The starting design is a nanobody against a ribosomal protein L7/L12 C-terminal domain-containing protein from Parvularcula marina.

Target: MESGATSLWLLFGVFILGYVMGRFARATDEDRALAQPAQDPGLLVSKLTAEARADIDNLLAEKKVIPAIRRLREDTGAGLRDAKLAVDEIRRSRPEL

Starting nanobody: QVQLQESGGGLVQTGGSLRLSCKASGRTSSRHVVAWSRQAPGKQREFVASISWSDGSTYYSGSVKGRFTVSRDNAKETVYLQMNDLKPEDSAVYYCAAIVSVYVGGRRRSVDYWGRGTQVTVSS

In silico complex, binder last:
């Protein structure tokens, strides 16, 4: 081990590195919004704007499932799997569409 | 930041009714959605119902449709969940969430603010 003064500088450097890495590893609210995890289909449907929901309902009434999924993805930013499950949820809740 | 407080939970017999309240504070936009979800022990949290603050439109899960009603009181900044014809399978911790739109890189996304939950127990 080097002298006590040298050891303090090494320990200080380790603390600074740990602090920087800790801050870098924390997600910001913006990063959390971008990296949203898989979502409950009902919750995802609840996030649709009224305009997007109306567009999706119209597309489903015309039996245009793939365009409805695309419209939901555009409005919510959801991944394909989540968007498909959410559209399926809408279809099940309104079986006569 | 939005803070939420649920209340109105408790013990009730099968077939009974309860009304839950979700009071929001720190809200900055009238364009958010309030959603109710629930979680029973050992199960994943599941969506129950939602209401839009902008137009009052509602959405219900199939398991509660016809039995539960979500409503709002804008003056009190409170959302209600009226639960009727309660069943033992409705027993859970009920959470409210404020779903607030944000724009990240010009794209619309959401931030969900969750309350701490209120217990509902439906006895046989």
């Amino acid at each position: 081990m080097e002298s006590g003064a040298t050891s303090l500088w090494l320990l200080f450097g380790v603390f600074i590195l740990g602090y920087v890495m800790g801050r870098f590893a924390r997600a910001t609210d913006e990063d959390r919004a971008l990296a949203q995890p898989a979502q409950d289909p009902g919750l995802l449907v609840s996030k649709l704007t009224a305009e997007a929901r109306a567009d999706i309902d119209n597309l489903l009434a015309e039996k245009k499932v793939i365009p409805a999924i695309r419209r939901l993805r555009e409005d919510t930013g959801a991944g394909l799997r989540d968007a498909k499950l959410a559209v399926d949820e809408i279809r099940r809740s309104r079986p006569e569409l | 930041q939005v803070q939420l407080q649920e209340s109105g939970g408790g013990l009730v017999q099968t077939g009974g009714s309860l009304r839950l309240s979700c009071k929001a504070s720190g809200r900055t936009s009238s364009r958010h959605v309030v959603a109710w979800s629930r979680q029973a022990p050992g199960k994943q949290r599941e969506f129950v119902a939602s209401i839009s603050w902008s137009d009052g439109s509602t959405y219900y899960s199939g398991s509660v449709k016809g039995r539960f009603t979500v409503s709002r009181d804008n003056a009190k900044e409170t959302v209600y969940l009226q639960m009727n014809d309660l069943k033992p399978e409705d027993s859970a911790v009920y959470y409210c969430a404020a779903i607030v739109s944000v724009y990240v890189g010009g794209r619309r996304r959401s931030v969900d603010y969750w309350g701490r939950g209120t217990q509902v127990t439906v006895s046989s």

Numbering runs sequentially along each chain, with no antibody scheme. All structures and outcomes here are predictions, with no measured affinities behind them.

The nanobody sits against a short helical stretch of the target. Its framework residue F47 rests on target D40, G42, L43 and S46, making a backbone hydrogen bond to D40, and Y59 of CDR2 lies nearby. From CDR3, I99, S110 and D112 gather around target K47, while R108 reaches target D75. Each step makes one substitution in the parent, meaning the best nanobody so far.

The first step, Y59I, ranks worse. The tyrosine lies against target G42 and V45 and hydrogen-bonds to E89. Isoleucine keeps V45 and picks up S46 but loses G42 and E89, suggesting that a short, branched side chain covers this patch less well than a ring.

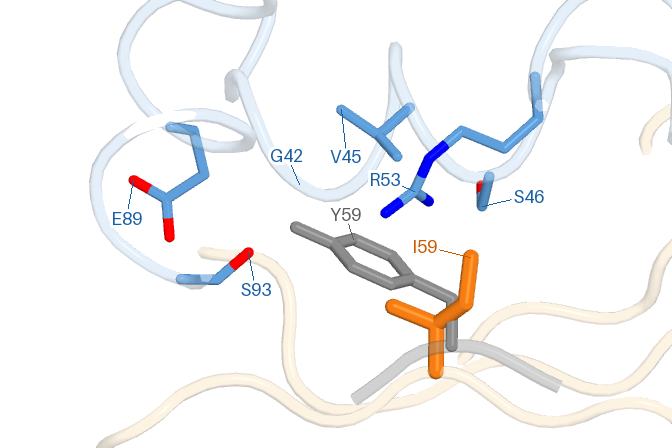
Y59I, with the old side chain in gray, the new one in orange, and target residues including G42, V45, S46 and E89 in blue. These views use one predicted model apiece and draw its polar contacts as dashes; some don't hold up in repeat predictions, and the text doesn't count them.

With R108T, the modelled interaction gets far weaker. The arginine forms a salt bridge with target D75, hydrogen-bonds to the backbone of K47 and D75, and leans on T49 and D75. Threonine has neither the reach nor the charge for this, which may be why the variant cannot be placed reliably on the target.

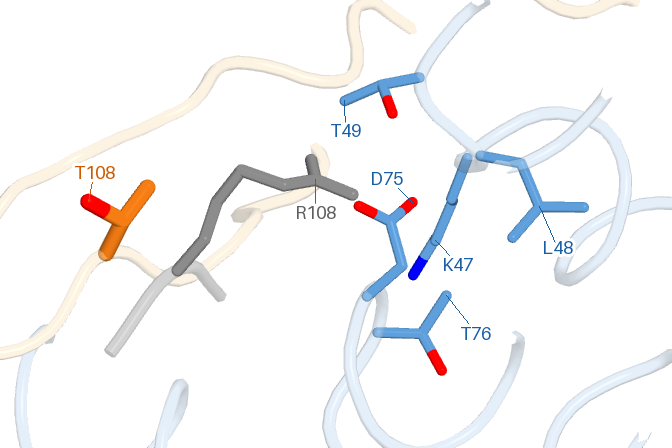
R108T overlaid on the parent's pose, near target K47, T49 and D75.

R109L, next along CDR3, also ranks far worse. This arginine has no consistent partner on the target, yet the leucine variant has no dependable binding mode. The contacts do not explain the result.

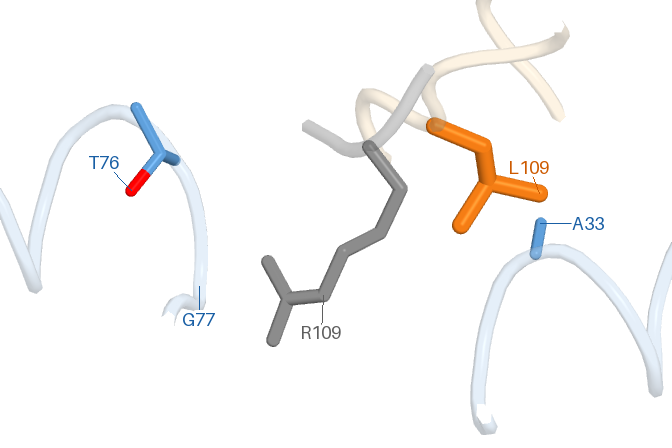
R109L overlaid on the parent's pose, with target A33, T76 and G77.

A35L in CDR1 is expected to give a much weaker binder. The alanine only grazes target L43 and S46, and with leucine the complex becomes uncertain. There may simply be no room for a larger side chain.

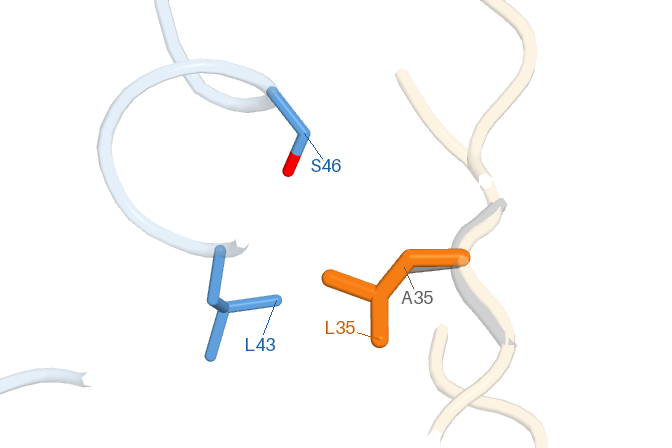
A35L in the parent's pose, beside target L43 and S46.

D112P ranks far below the parent. It removes the aspartate's salt bridge to target K47, and no convincing arrangement emerges. Proline also constrains the backbone, so this step alone cannot separate lost charge from altered loop shape.

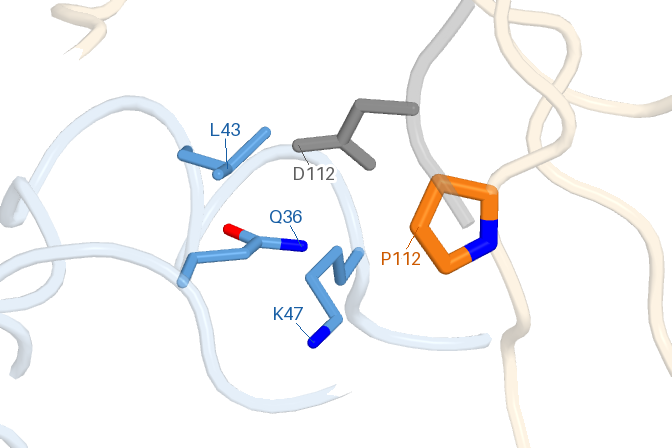
D112P with target Q36, L43 and K47.

I99T weakens the modelled interaction. Both side chains lie against target K47, so no lost partner accounts for the drop. Plausibly the smaller, more polar threonine is a poorer match for the hydrocarbon stem of that lysine.

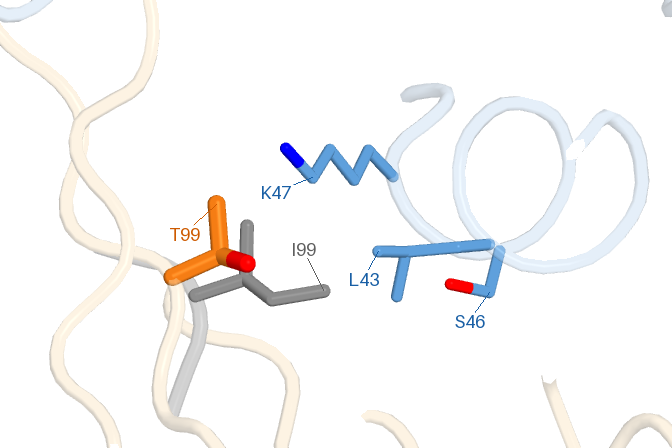
I99T beside target L43, S46 and K47.

After S110L, the design ranks far worse. The serine hydrogen-bonds to target K47, whereas the leucine variant finds no clear placement. The missing hydroxyl, the added bulk or both could be responsible.

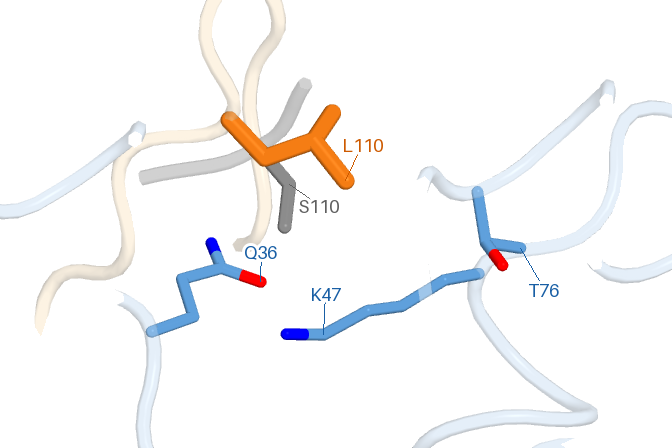
S110L laid onto the parent's pose, with target Q36, K47 and T76.

R108Y is predicted to bind much more weakly, and how it would sit is unclear. Tyrosine is large and can donate a hydrogen bond, but it cannot replace the arginine's salt bridge to target D75. Size alone is apparently not enough.

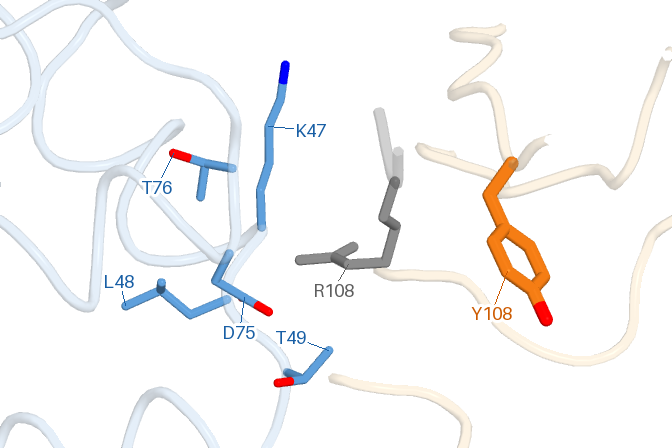
R108Y laid onto the parent's pose, near target K47, T49 and D75.

R108M likewise ranks far worse, again without a trustworthy pose. Methionine resembles arginine's long, flexible stem but lacks the charged head. Taken with threonine and tyrosine, this points to the guanidinium group, which can pair with a carboxylate and donate to backbone carbonyls at once.

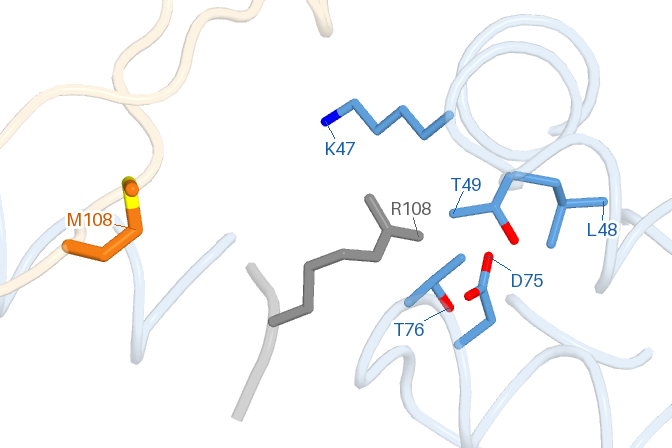
R108M in the parent's pose, with target K47, T49 and D75.

V102E in CDR3 makes the modelled interaction far weaker. The valine makes no lasting contact with the target, and the glutamate variant's position is unresolved. An effect on the loop's conformation is possible, but the contacts offer no explanation.

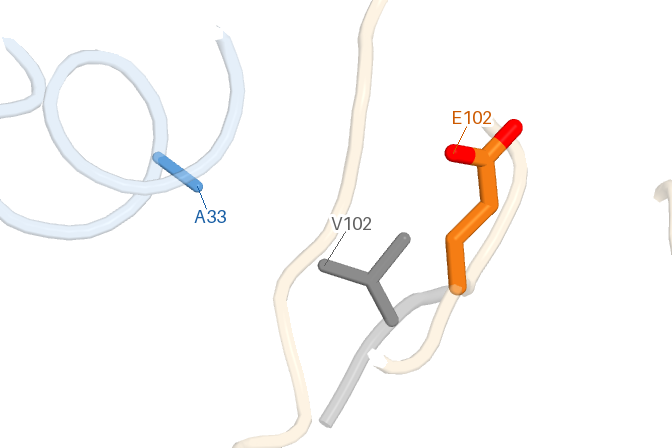
V102E overlaid on the parent's pose, with target A33.

In CDR2, S50Y ranks far worse. The serine just brushes target S46, and with tyrosine there is no well-defined complex. A light contact need not mean spare space, and the ring may crowd the helix.

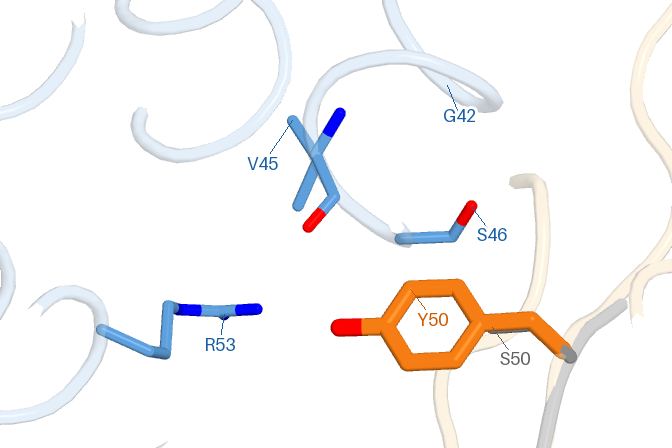
S50Y in the parent's pose, with target G42, V45, S46 and R53.

S50I is also expected to be a much weaker binder. Its placement is uncertain too, so a hydrophobic side chain smaller than tyrosine is no remedy. The gap facing target S46 seems to be narrow.

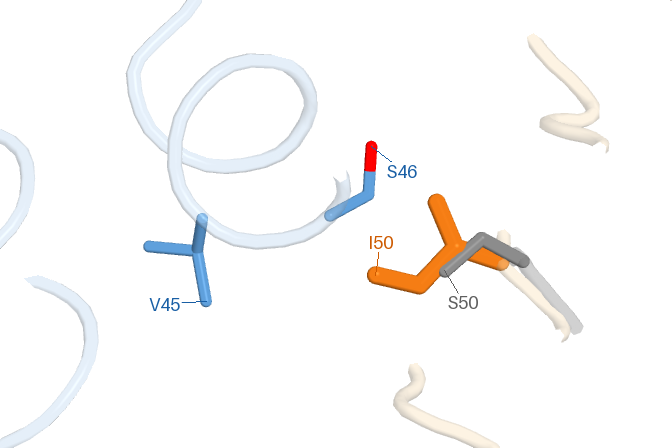
S50I laid onto the parent's pose, beside target V45 and S46.

D112M ranks far worse, leaving the starting design as the parent. The salt bridge to target K47 is lost, along with any reliable pose. Since methionine lacks proline's backbone constraint, the missing carboxylate is the simplest explanation for both results.

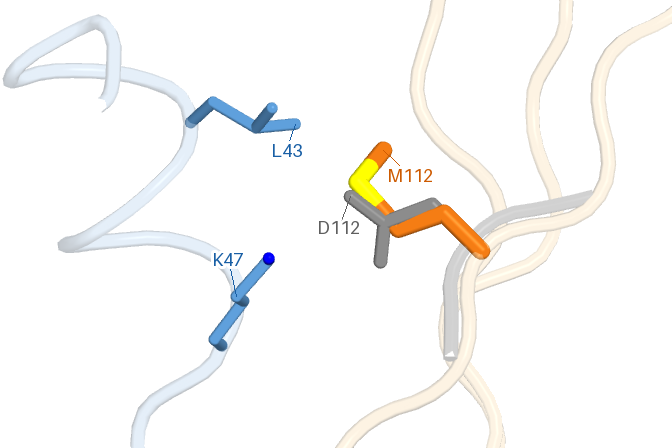
D112M overlaid on the parent's pose, near target L43 and K47.

With Y59F, the modelled interaction gets stronger, and this variant becomes the parent. Phenylalanine keeps target G42 and V45, gives up the hydrogen bond to E89, and instead packs against E89 and S93. Elsewhere, nanobody S50 gains a hydrogen bond to target S46, while nanobody F47 loses touch with that serine. Read alongside Y59I, this suggests that the ring is what matters and the hydroxyl is dispensable.

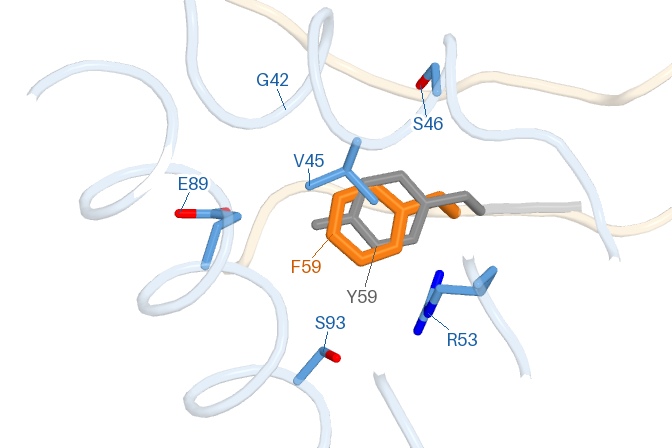
Y59F among target G42, V45, E89 and S93.

S50T, made on the new parent, ranks far worse. The serine now hydrogen-bonds to target S46, and although threonine keeps a hydroxyl, the variant has no credible binding geometry. Tyrosine, isoleucine and threonine are all larger than serine, so a tight fit is the likeliest common cause.

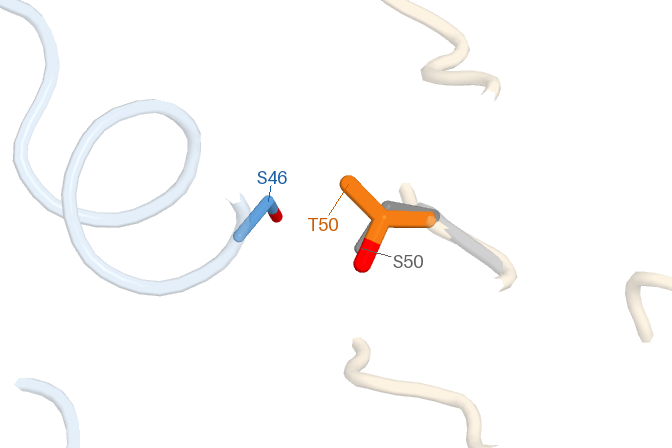
S50T in the parent's pose, next to target S46.

I99L ranks better and is carried forward with Y59F. In this parent the isoleucine touches target L43 and K47. Leucine keeps K47, while nanobody framework residue W114 comes into contact with L43. Moving the branch point preserves the size and hydrophobicity that threonine lacks, and may let neighboring side chains settle more comfortably.

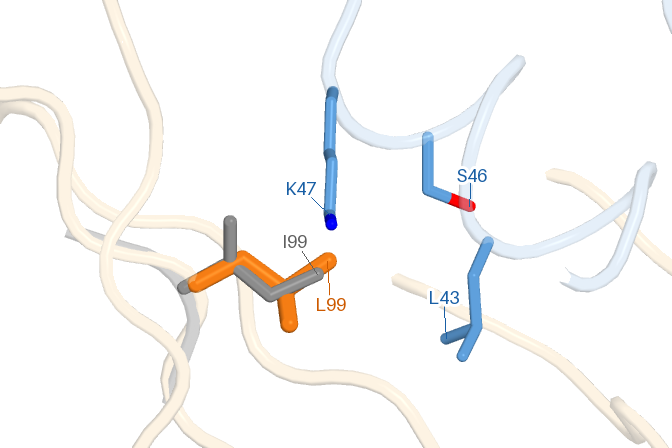
I99L with the previous nanobody laid onto the new pose, beside target L43, S46 and K47.

V33N in CDR1 is expected to give a stronger binder, and it is kept. Valine only skims target S46, whereas asparagine hydrogen-bonds to the backbone of S46 and L48. Nanobody L99 also gains packing against target S46, and nanobody R108 regains its packing against target D75. Backbone groups at the end of a helix often lack partners, and the amide probably helps by satisfying them.

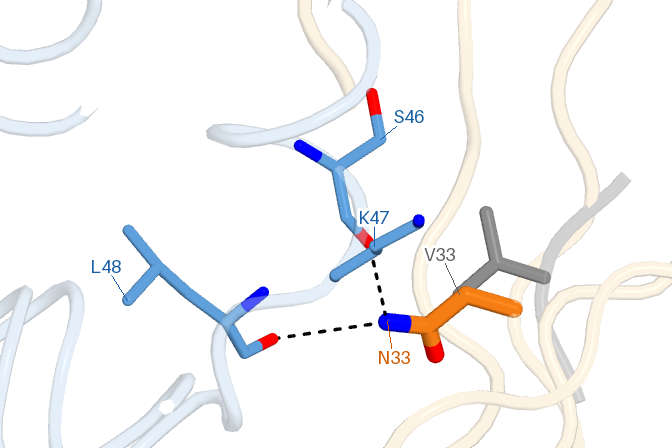
V33N beside target S46, K47 and L48.

The best design overall combines V33N, Y59F and I99L: QVQLQESGGGLVQTGGSLRLSCKASGRTSSRHNVAWSRQAPGKQREFVASISWSDGSTFYSGSVKGRFTVSRDNAKETVYLQMNDLKPEDSAVYYCAALVSVYVGGRRRSVDYWGRGTQVTVSS

It ranks far better than the start, and its interface is predicted with confidence. In this complex, nanobody F59 also reaches target I90, and framework K65 hydrogen-bonds to the backbone of target S93. Nanobody S110 now rests against target K47 in place of its earlier hydrogen bond.

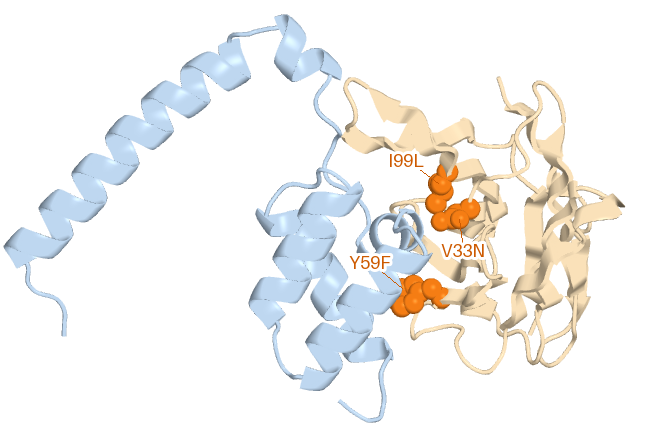
The whole final complex, with the target in pale blue, the nanobody in pale orange, and the V33N, Y59F and I99L side chains as orange spheres.

For this target, the predictions favor a binder that covers the helix from G42 to K47 with nonpolar side chains and anchors it with specific polar ones. On the nanobody, the cover comes from F47 and W114 around target L43, an aromatic ring at 59 spanning target V45 and the E89 to S93 patch, and leucine at 99 against target K47. The anchors are arginine at 108 for target D75 and the nearby backbone, aspartate at 112 for target K47, asparagine at 33 for the backbone at the helix end, and serine at 50 for target S46.

The predictions argue against removing the charges at nanobody positions 108 and 112, adding bulk at 35, 50 or 110, trading the ring at 59 for isoleucine, or putting threonine at 99. They also favor leaving V102 and R109 in CDR3 alone, since a residue with no steady contact is not necessarily free to change.